Designing a helical minibinder against inosine/uridine-preferring nucleoside hydrolase

The site on this nucleoside hydrolase posed a problem of mixed chemistry: its helices offered leucine, valine, alanine and tryptophan side chains, with serines and acidic loop residues close by. A binder had to cover the nonpolar surface without depriving polar groups of water or hydrogen-bonding partners.

Target sequence: MTLMQFSRQFIRGALLLSILSSAAVQAAEKRDLIIDTDPGADDVVALLLALASPEELNVMAITTVAGNVRLDKTSRNARLAREWAGREEVPVYAGAPKPLVRTPIYAENVHGQEGLPGVPVHEPAKGLADGNAVDYLIRTLSKAKPHSITIAMLGPQTNLALALVQAPEITQGIKEVVVMGGGAFQRR

Starting binder, a 64-residue miniprotein: SQRETIKYFKDILKKMLETLEEELEEANENGGDEADEEEKKLLKSFIKVVKKLIKRFDKKEAKL

Structure prediction before any mutation:
């Protein structure tokens, strides 16, 4: 009666928060988290839940990718989620406009042309951070303490793949990659 | 419109809250070994976060 009754948004949010029950809890430190995402509506709920959990998660940045809709819309939708959560201090970096290995298949008939249900939303007040998501990932992961940063991948994994091709040494900064794409939840 | 989008997400959050509260009530009725107490703690934490978000959406809706 549990996971199969919840929407995909709840499952993704629950996965992010369940990271809080890991052994890292005894360190009394927040888990450092980068969320890589292609918001449609599914990802917005996950973003809201993660951003509203500052006692457990240090959301360092949101990185966006084309997926459910085009990059300009995924980026605006991430900025909206940040605004709604009251967390505009969290930077949003726009990333790859297309998936690495194939042309994007946009799900606009499921999510609407803007990637959110309903008609056009307002333009969020806080803009994108300077620079692109791939460069941010390379900079941040290469300088991070060893195995210290968790990356939640909510959509296509293009940004991390591009970062790894350019700078394979960034794996040194990664604690965990949690993949939440597709229909079934998986941990990698 | 912004009002429609805010209502959409608020309704999702309210449905989540209802489900989480039902799960917590079931966990309370089953009584507890250690795994049940950890599950209850996670549920309570999740409920707190969802309630906070609903309040934020109520405030945003009222300002429209």
């Amino acid at each position: 009666m549990t996971l199969m009754q919840f929407s995909r948004q709840f499952i993704r949010g629950a996965l992010l928060l369940s990271i809080l029950s890991s052994a890292a809890v005894q360190a009394a430190e927040k888990r450092d988290l980068i969320i890589d995402t292609d918001p449609g509506a599914d990802d917005v709920v996950a973003l809201l839940l993660a951003l509203a959990s500052p006692e457990e998660l240090n959301v360092m940045a949101i990185t966006t990718v084309a997926g459910n809709v085009r990059l300009d819309k995924t980026s605006r939708n991430a900025r909206l989620a940040r605004e709604w959560a009251g967390r505009e201090e969290v930077p949003v970096y726009a990333g790859a406009p297309k998936p690495l290995v194939r042309t994007p298949i946009y799900a606009e008939n499921v999510h609407g042309q803007e990637g959110l249900p309903g008609v056009p939303v307002h333009e969020p007040a806080k803009g994108l951070a300077d620079g692109n998501a791939v460069d941010y990932l390379i900079r941040t992961l290469s300088k991070a303490k060893p195995h210290s940063i968790t990356i939640a991948m909510l959509g296509p994994q293009t940004n991390l793949a591009l970062a790894l091709v350019q700078a394979p040494e960034i794996t040194q900064g990664i604690k965990e990659v949690v993949v939440m794409g597709g229909g079934a939840f998986q941990r990698r | 419109s912004q009002r429609e989008t805010i209502k959409y997400f608020k309704d999702i959050l309210k449905k989540m809250l209802e489900t989480l509260e039902e799960e917590l009530e079931e966990a309370n009725e089953n009584g507890g070994d250690e795994a049940d107490e950890e599950e209850k703690k996670l549920l309570k934490s999740f409920i707190k976060v969802v309630k906070k978000l609903i309040k934020r959406f109520d405030k945003k809706e009222a300002k429209l």

The binder engaged the site with two helices. On the first, Phe9 lay against target Ala41, Val44, Val45, Trp84 and Leu116. On the second, Leu53 and Phe57 shared target Leu48, while Phe46 reached target Ala14, Leu17 and Leu49.

All structures and binding outcomes here came from computational prediction, and none was measured in an experiment. Each variant was made from the best design up to that point, called the parent sequence, and compared with it.

Variant 1. Gln2Glu, in the first helix, gave a predicted gain. Like the glutamine, the glutamate hydrogen-bonded to target His122, and it also lay against target Val121. A carboxylate is a good acceptor for a histidine NH, which may explain the benefit. Farther off, binder Ser45 gained a hydrogen bond to target Glu56. This variant became the parent sequence.

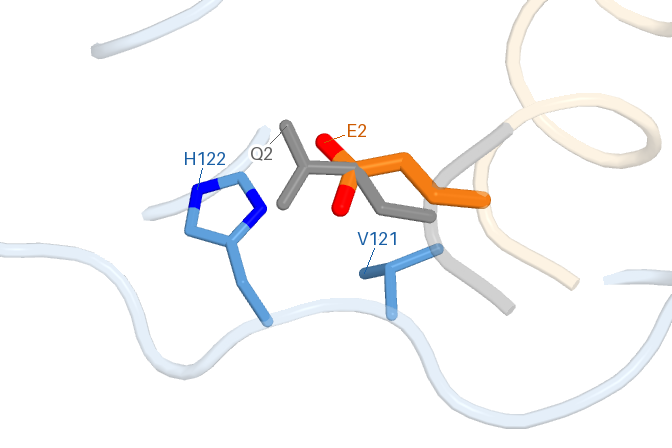
Gln2Glu beside target Val121 and His122, with the old side chain in gray, the new one in orange and target residues in blue. Dashes in these pictures mark polar contacts in a single prediction; only those that persist from model to model count as bonds in the text.

Variant 2. Phe9Trp, Val49Thr and Lys60Ile together made a poorer predicted binder. The tryptophan kept target Ala41, Val44 and Trp84 and reached Pro117, but lost Val45 and Leu116, suggesting that the larger ring fitted this nonpolar patch less well. Binder Thr49 no longer touched target Ser53, and binder Ile60 met target Trp84 as the lysine had. No single swap could be blamed, and none was kept.

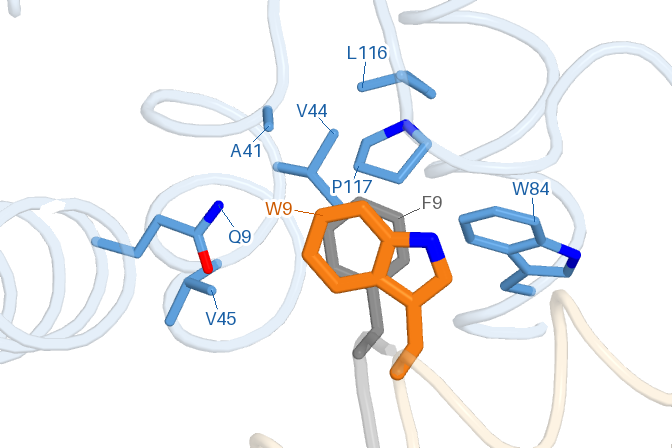
Phe9Trp among target Ala41, Val44, Val45, Trp84, Leu116 and Pro117.

Variant 3. Lys48Arg, in the second helix, left the prediction essentially unchanged. The lysine had no steady partner, whereas the arginine formed salt bridges with target Glu55 and Glu56. Exposed ion pairs often add little because water already solvates both charges well, and that may have applied here. The parent sequence stayed as it was.

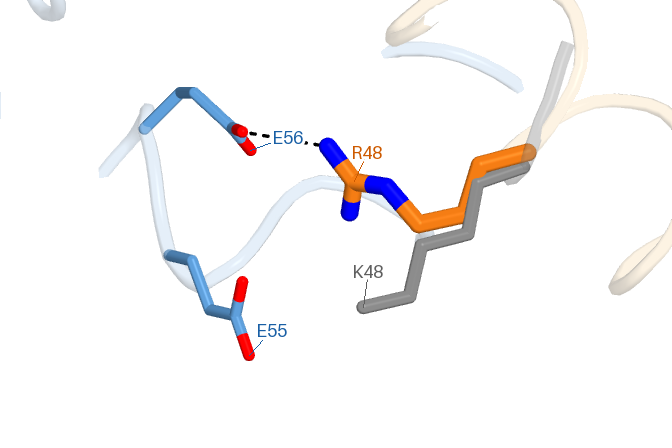
Lys48Arg near target Glu55 and Glu56.

Variant 4. With Glu4Tyr, Ser45Met, Lys48Arg and Val49Thr, the modelled interface improved. The glutamate had only grazed target Gly118, but the tyrosine ring rested on both Pro117 and Gly118. Binder Met45 traded the serine's hydrogen bond for packing against target Leu17 and Glu56, and binder Arg48 again paired with the target's glutamates. Binder Thr49 kept valine's contacts with target Leu49 and Ala52 while hydrogen-bonding to Ser53. Broader packing plausibly helped, although the credit could not be divided. All four swaps entered the parent sequence.

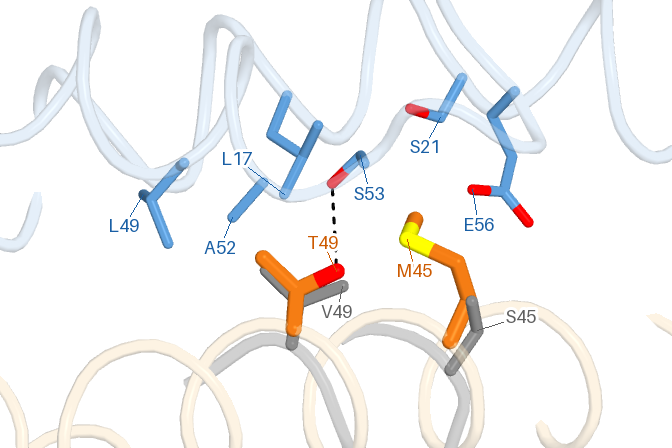
Val49Thr and Ser45Met with target Leu17, Leu49, Ala52, Ser53 and Glu56.

Variant 5. Phe9Arg, Met45Tyr, Phe46Trp and Thr49Phe brought a large predicted loss. The model could not place the binder reliably, so there were no new contacts to interpret. Arginine put a charge where binder Phe9 had covered nonpolar surface, and the other swaps all added bulk to one stretch of the second helix. Either could have disrupted binding, and the set was dropped.

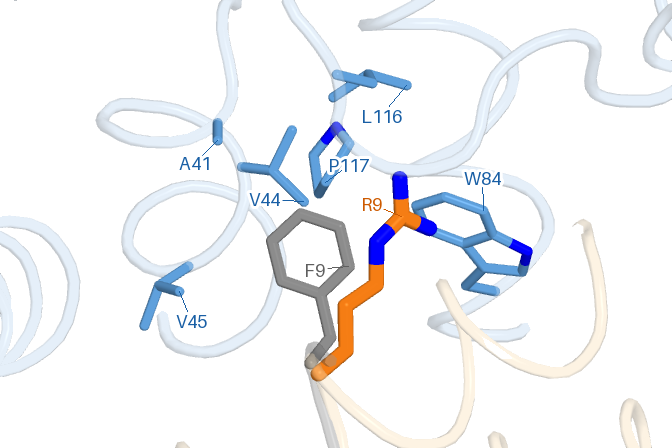
Phe9Arg, laid onto the parent's pose, with target Ala41, Val44, Val45, Trp84 and Leu116.

Variant 6. The combination of Glu2Val, Lys15Arg, Arg48Asn and Leu53Tyr came out far behind in the prediction. No dependable binding arrangement emerged. Valine could not reproduce the side-chain hydrogen bond to target His122, and asparagine could not form salt bridges. Tyrosine may also have been too large for leucine's place against target Leu48, Leu49, Ala52 and Ala85. Binder Lys15 had only brushed target Phe10. The parent sequence was retained.

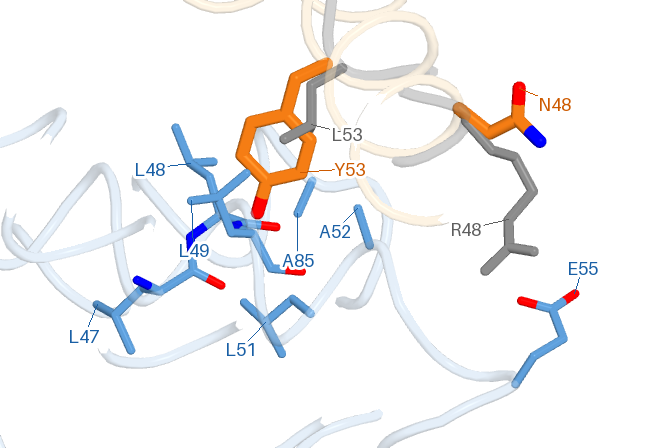
Leu53Tyr and Arg48Asn, laid onto the parent's pose, near target Leu48, Leu49, Ala52, Glu55 and Ala85.

Variant 7. Leu42Ile was about level with the parent sequence in the prediction. The leucine had rested on target Ser21, while its isomer made only glancing contact with Ser21 and Val25. Binder Met45 also lost target Leu17. This edge of the interface apparently tolerated a small change in shape, but the swap was not adopted.

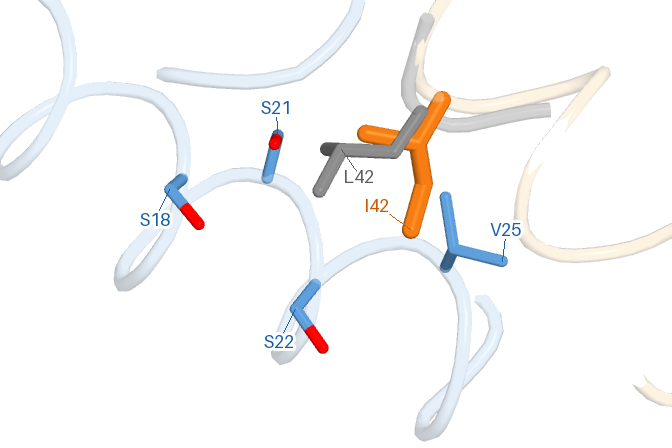
Leu42Ile facing target Ser18, Ser21, Ser22 and Val25.

Variant 8. Phe46Tyr, Leu53Val and Arg56Gln were jointly inferior by the score. The binder shifted, and its new tyrosine met target Leu3 and Leu17 in place of Leu17 and Ser18. The shorter valine kept target Leu48 and Leu49 but lost Ala52 and Ala85. Arginine had hydrogen-bonded to the backbone of target Glu83 and Trp84, whereas glutamine merely skimmed Ala52. Reduced reach along the second helix may have loosened the fit. None of these was carried forward.

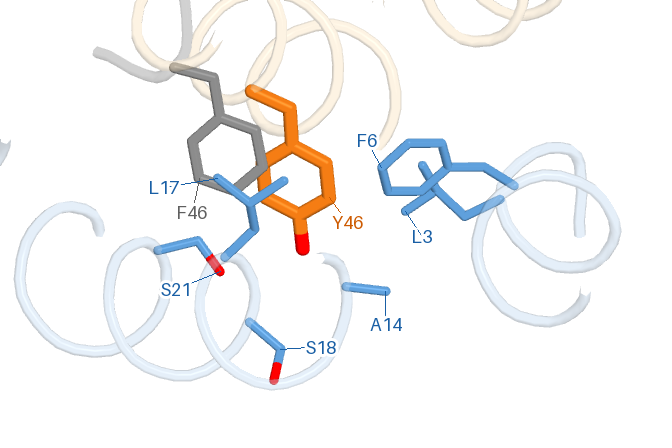
Phe46Tyr with target Leu3, Ala14, Leu17, Ser18 and Ser21.

Variant 9. Phe46Tyr alone produced a predicted loss. The ring still lay on target Leu17 and Ser18, and the new hydroxyl allowed hydrogen bonds to the side chain and backbone of Ser18. Elsewhere, binder Ile6, Met45 and Leu53 lost contact with target Trp84, Leu17 and Ala85, respectively. Accommodating the hydroxyl may have cost more in packing than the bonds returned. Phenylalanine stayed.

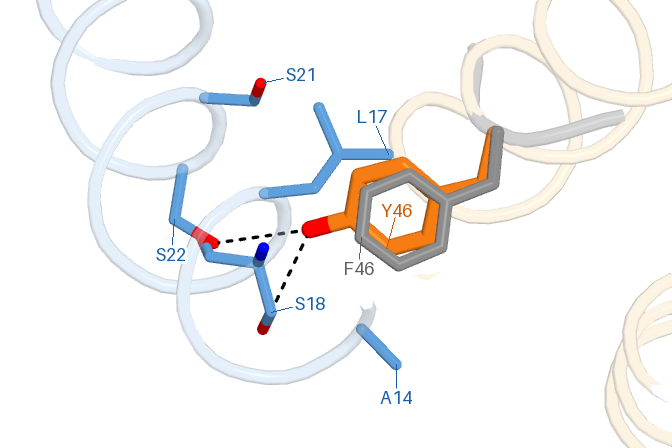
Phe46Tyr beside target Ala14, Leu17, Ser18, Ser21 and Ser22.

Variant 10. After Arg48Gln, the modelled interface deteriorated sharply. The salt bridges to target Glu55 and Glu56 disappeared, and glutamine found no lasting partner. The binder also moved, with its Tyr4 and Thr5 losing their hold on target Pro117. Since lysine and arginine had performed alike in variant 3, their shared positive charge near the acidic loop probably mattered more than any particular bridge. Arginine was retained.

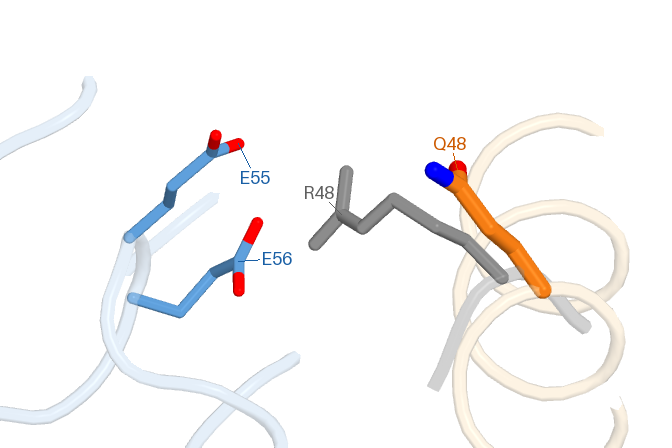
Arg48Gln near target Glu55 and Glu56.

Variant 11. Tyr8Phe, Met45Glu and Thr49Ile yielded a much poorer predicted binder. Binder Phe8 still covered target Pro117 but lacked the tyrosine's hydrogen bond to target Gln9. Binder Glu45 replaced methionine's packing with a negative charge close to target Glu56, a likely source of repulsion. Binder Ile49 could not hydrogen-bond to target Ser53 and made only slight contact with Leu49 and Ala52. The three effects were inseparable, and the variant was discarded.

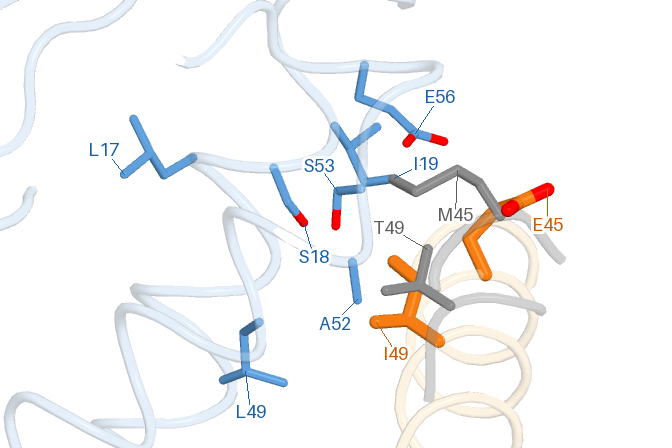
Thr49Ile and Met45Glu with target Leu17, Leu49, Ala52, Ser53 and Glu56.

Variant 12. A large predicted loss followed Ile6Tyr, Leu42Val and Met45Phe. Binder Phe45 added target Ser21 and Ser53 to methionine's partners, but binder Tyr6 and Val42 scarcely reached target Trp84 and Ser21, where their predecessors had packed. Binder Tyr4 and Thr5 also lost target Pro117. Wider contact at one position evidently did not ensure a better overall fit, and the parent sequence stood.

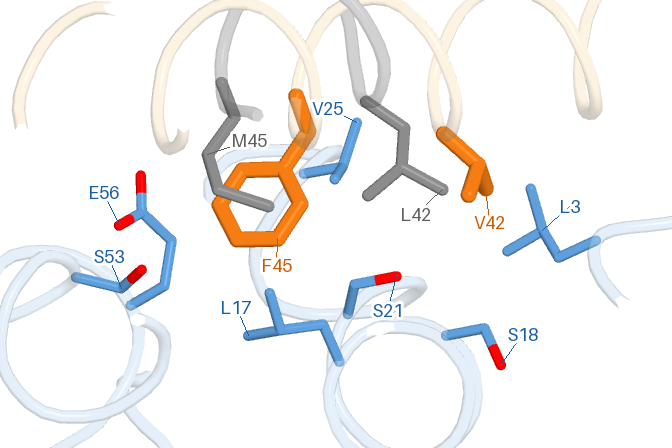
Met45Phe and Leu42Val among target Leu3, Leu17, Ser21, Ser53 and Glu56.

Variant 13. Lys41Ala, Leu42Tyr and Leu53Gly proved far inferior by the score. The binder's position became too uncertain to read contacts from. In the parent sequence, Lys41 and Leu42 had touched target Val25 and Ser21. Glycine was a plausible culprit, though not an isolated one, since it removed the side chain covering target Leu48 and Leu49 and tends to destabilize helices. The swaps were set aside.

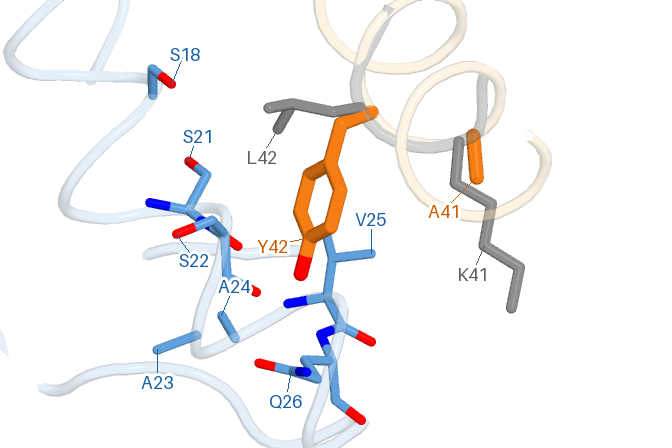
Leu42Tyr and Lys41Ala, laid onto the parent's pose, beside target Ser21, Ser22, Val25 and Gln26.

Variant 14. With Glu2Phe, Arg48Trp, Arg56Lys and Phe57Ile, the design fell far behind in the prediction. It had no trustworthy placement on the target. The new aromatic residues removed the charges facing target His122 and the acidic loop. Lysine offered fewer hydrogen-bond donors to the target backbone than arginine, and isoleucine lacked the ring that had met target Leu48 and Trp84. Any of these may have contributed, and none was kept.

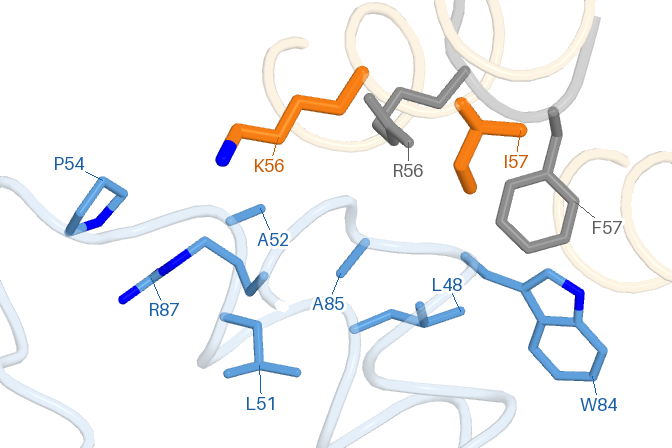
Arg56Lys and Phe57Ile near target Leu48, Ala52, Trp84 and Ala85.

Variant 15. Glu2Asp, Ile6Val, Thr19Ser and Phe46Tyr caused a steep predicted loss. Aspartate preserved the hydrogen bond to target His122, but the smaller valine hardly met target Trp84. Binder Ser19 touched target Phe6 where threonine had touched Phe10, and binder Tyr46 packed much as phenylalanine had. The tyrosine had already been unfavorable alone, yet these modest contact changes did not explain the size of the drop. The parent sequence was unchanged.

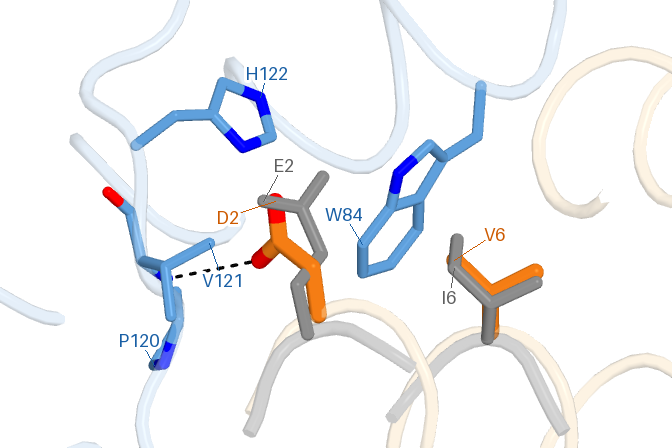
Glu2Asp and Ile6Val with target Trp84, Pro120, Val121 and His122.

Variant 16. The modelled interface deteriorated greatly with Thr19Lys, Arg48Met, Lys52Arg and Arg56Tyr. Binder Lys19 moved from target Phe10 to Phe6, and binder Met48 gave up the arginine's salt bridges. Binder Arg52 paired with target Glu56 in place of lysine's hydrogen bond to the Ala52 backbone, while binder Tyr56 bonded to the backbone of target Trp84, Ala85 and Gly86. The binder shifted, as in variant 10, so losing the charge at its position 48 was again a suspect. This set was also dropped.

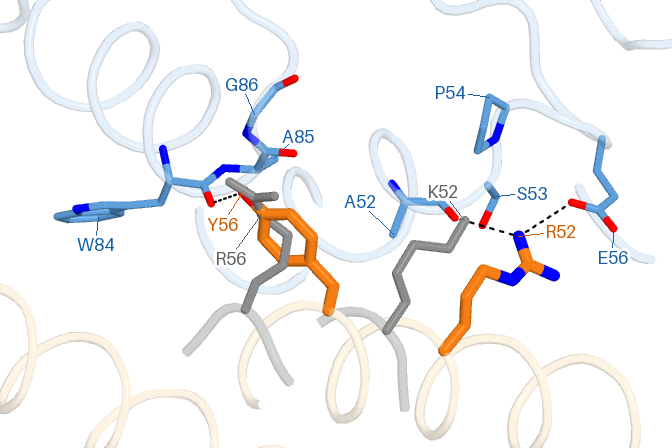
Arg56Tyr and Lys52Arg with target Ala52, Glu56, Trp84, Ala85 and Gly86.

Variant 17. Lys15Phe, Phe46Pro, Leu53Ala and Phe57Tyr gave a far poorer predicted binder. The model found no convincing way to seat it. Proline lacks the backbone NH that a helix needs, and it also removed the ring lying on target Leu17. Alanine probably left a gap over target Leu48 and Leu49. The roles of the new aromatic residues could not be judged, and nothing was carried forward.

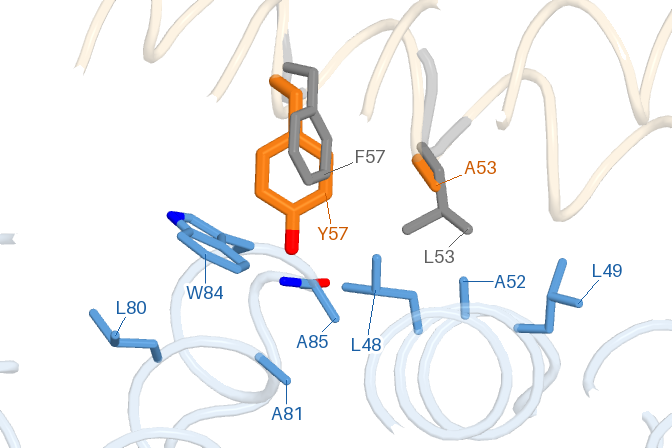
Phe57Tyr and Leu53Ala, laid onto the parent's pose, among target Leu48, Leu49, Ala52, Trp84 and Ala85.

Variant 18. Leu13Phe, Thr19Glu and Lys60Leu came out ahead in the prediction. Binder Leu13 had made no steady contact, but phenylalanine reached target Val45, Leu48 and Leu49. Binder Glu19 lay against target Phe6 as well as Phe10, and binder Leu60 packed on target Trp84, which the lysine had only grazed. Fuller coverage of nonpolar surface probably outweighed the losses, which included the bridge from binder Arg48 to target Glu55. No swap was tested alone, and all three were kept.

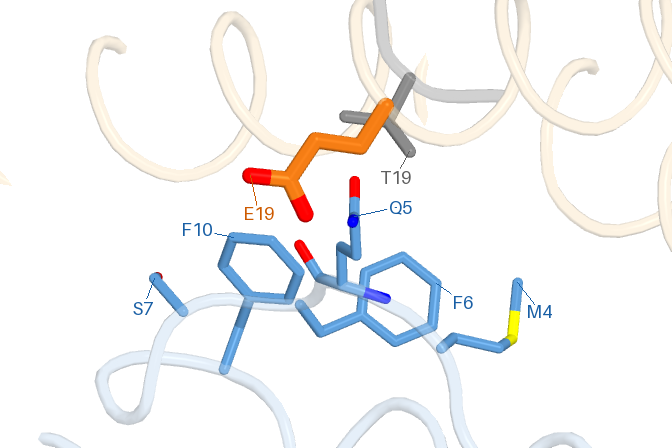
Thr19Glu beside target Met4, Gln5, Phe6, Ser7 and Phe10.

Variant 18 was the best design overall and a far better predicted binder than the starting sequence, with a confidently modelled interface. It carried Gln2Glu, Glu4Tyr, Leu13Phe, Thr19Glu, Ser45Met, Lys48Arg, Val49Thr and Lys60Leu.

Final binder: SERYTIKYFKDIFKKMLEELEEELEEANENGGDEADEEEKKLLKMFIRTVKKLIKRFDKLEAKL

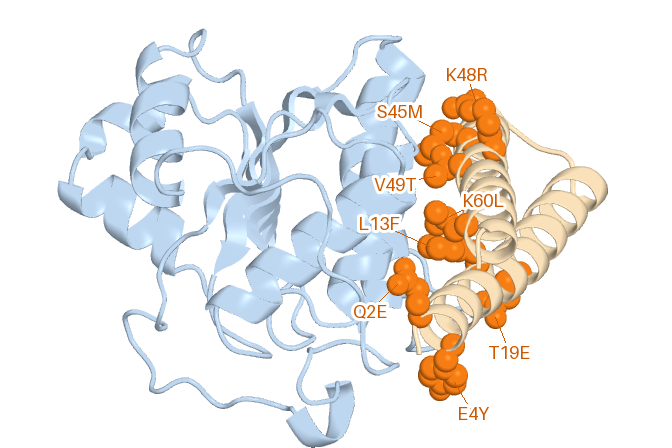
The whole final complex, with the target in pale blue, the binder in pale orange and side chains that differ from the start as orange spheres.

For this target, the predictions favored a well-filled nonpolar center. Binder Phe9, Phe13, Leu53 and Phe57 covered the surface around target Val45, Leu48, Leu49 and Trp84. Binder Phe46 on target Leu17, Leu60 on target Trp84 and Tyr4 on target Pro117 extended that coverage, with a flexible methionine at binder position 45. Much of this evidence came from grouped swaps, so it supported the pattern more firmly than any one residue.

Around the center, the predictions favored glutamate at binder position 2 beside target His122, and a positive charge at binder position 48 near target Glu55 and Glu56. The best design also had Thr49 hydrogen-bonded to target Ser53, and Arg56 to the backbone of target Glu83 and Trp84.

The clearest things to avoid, each predicted to be unfavorable as a single swap, were tyrosine at binder position 46 and neutral glutamine at 48. Grouped swaps gave more tentative warnings against replacing binder Phe9 or Leu53, placing an acid beside target Glu56, and putting glycine or proline in the second helix.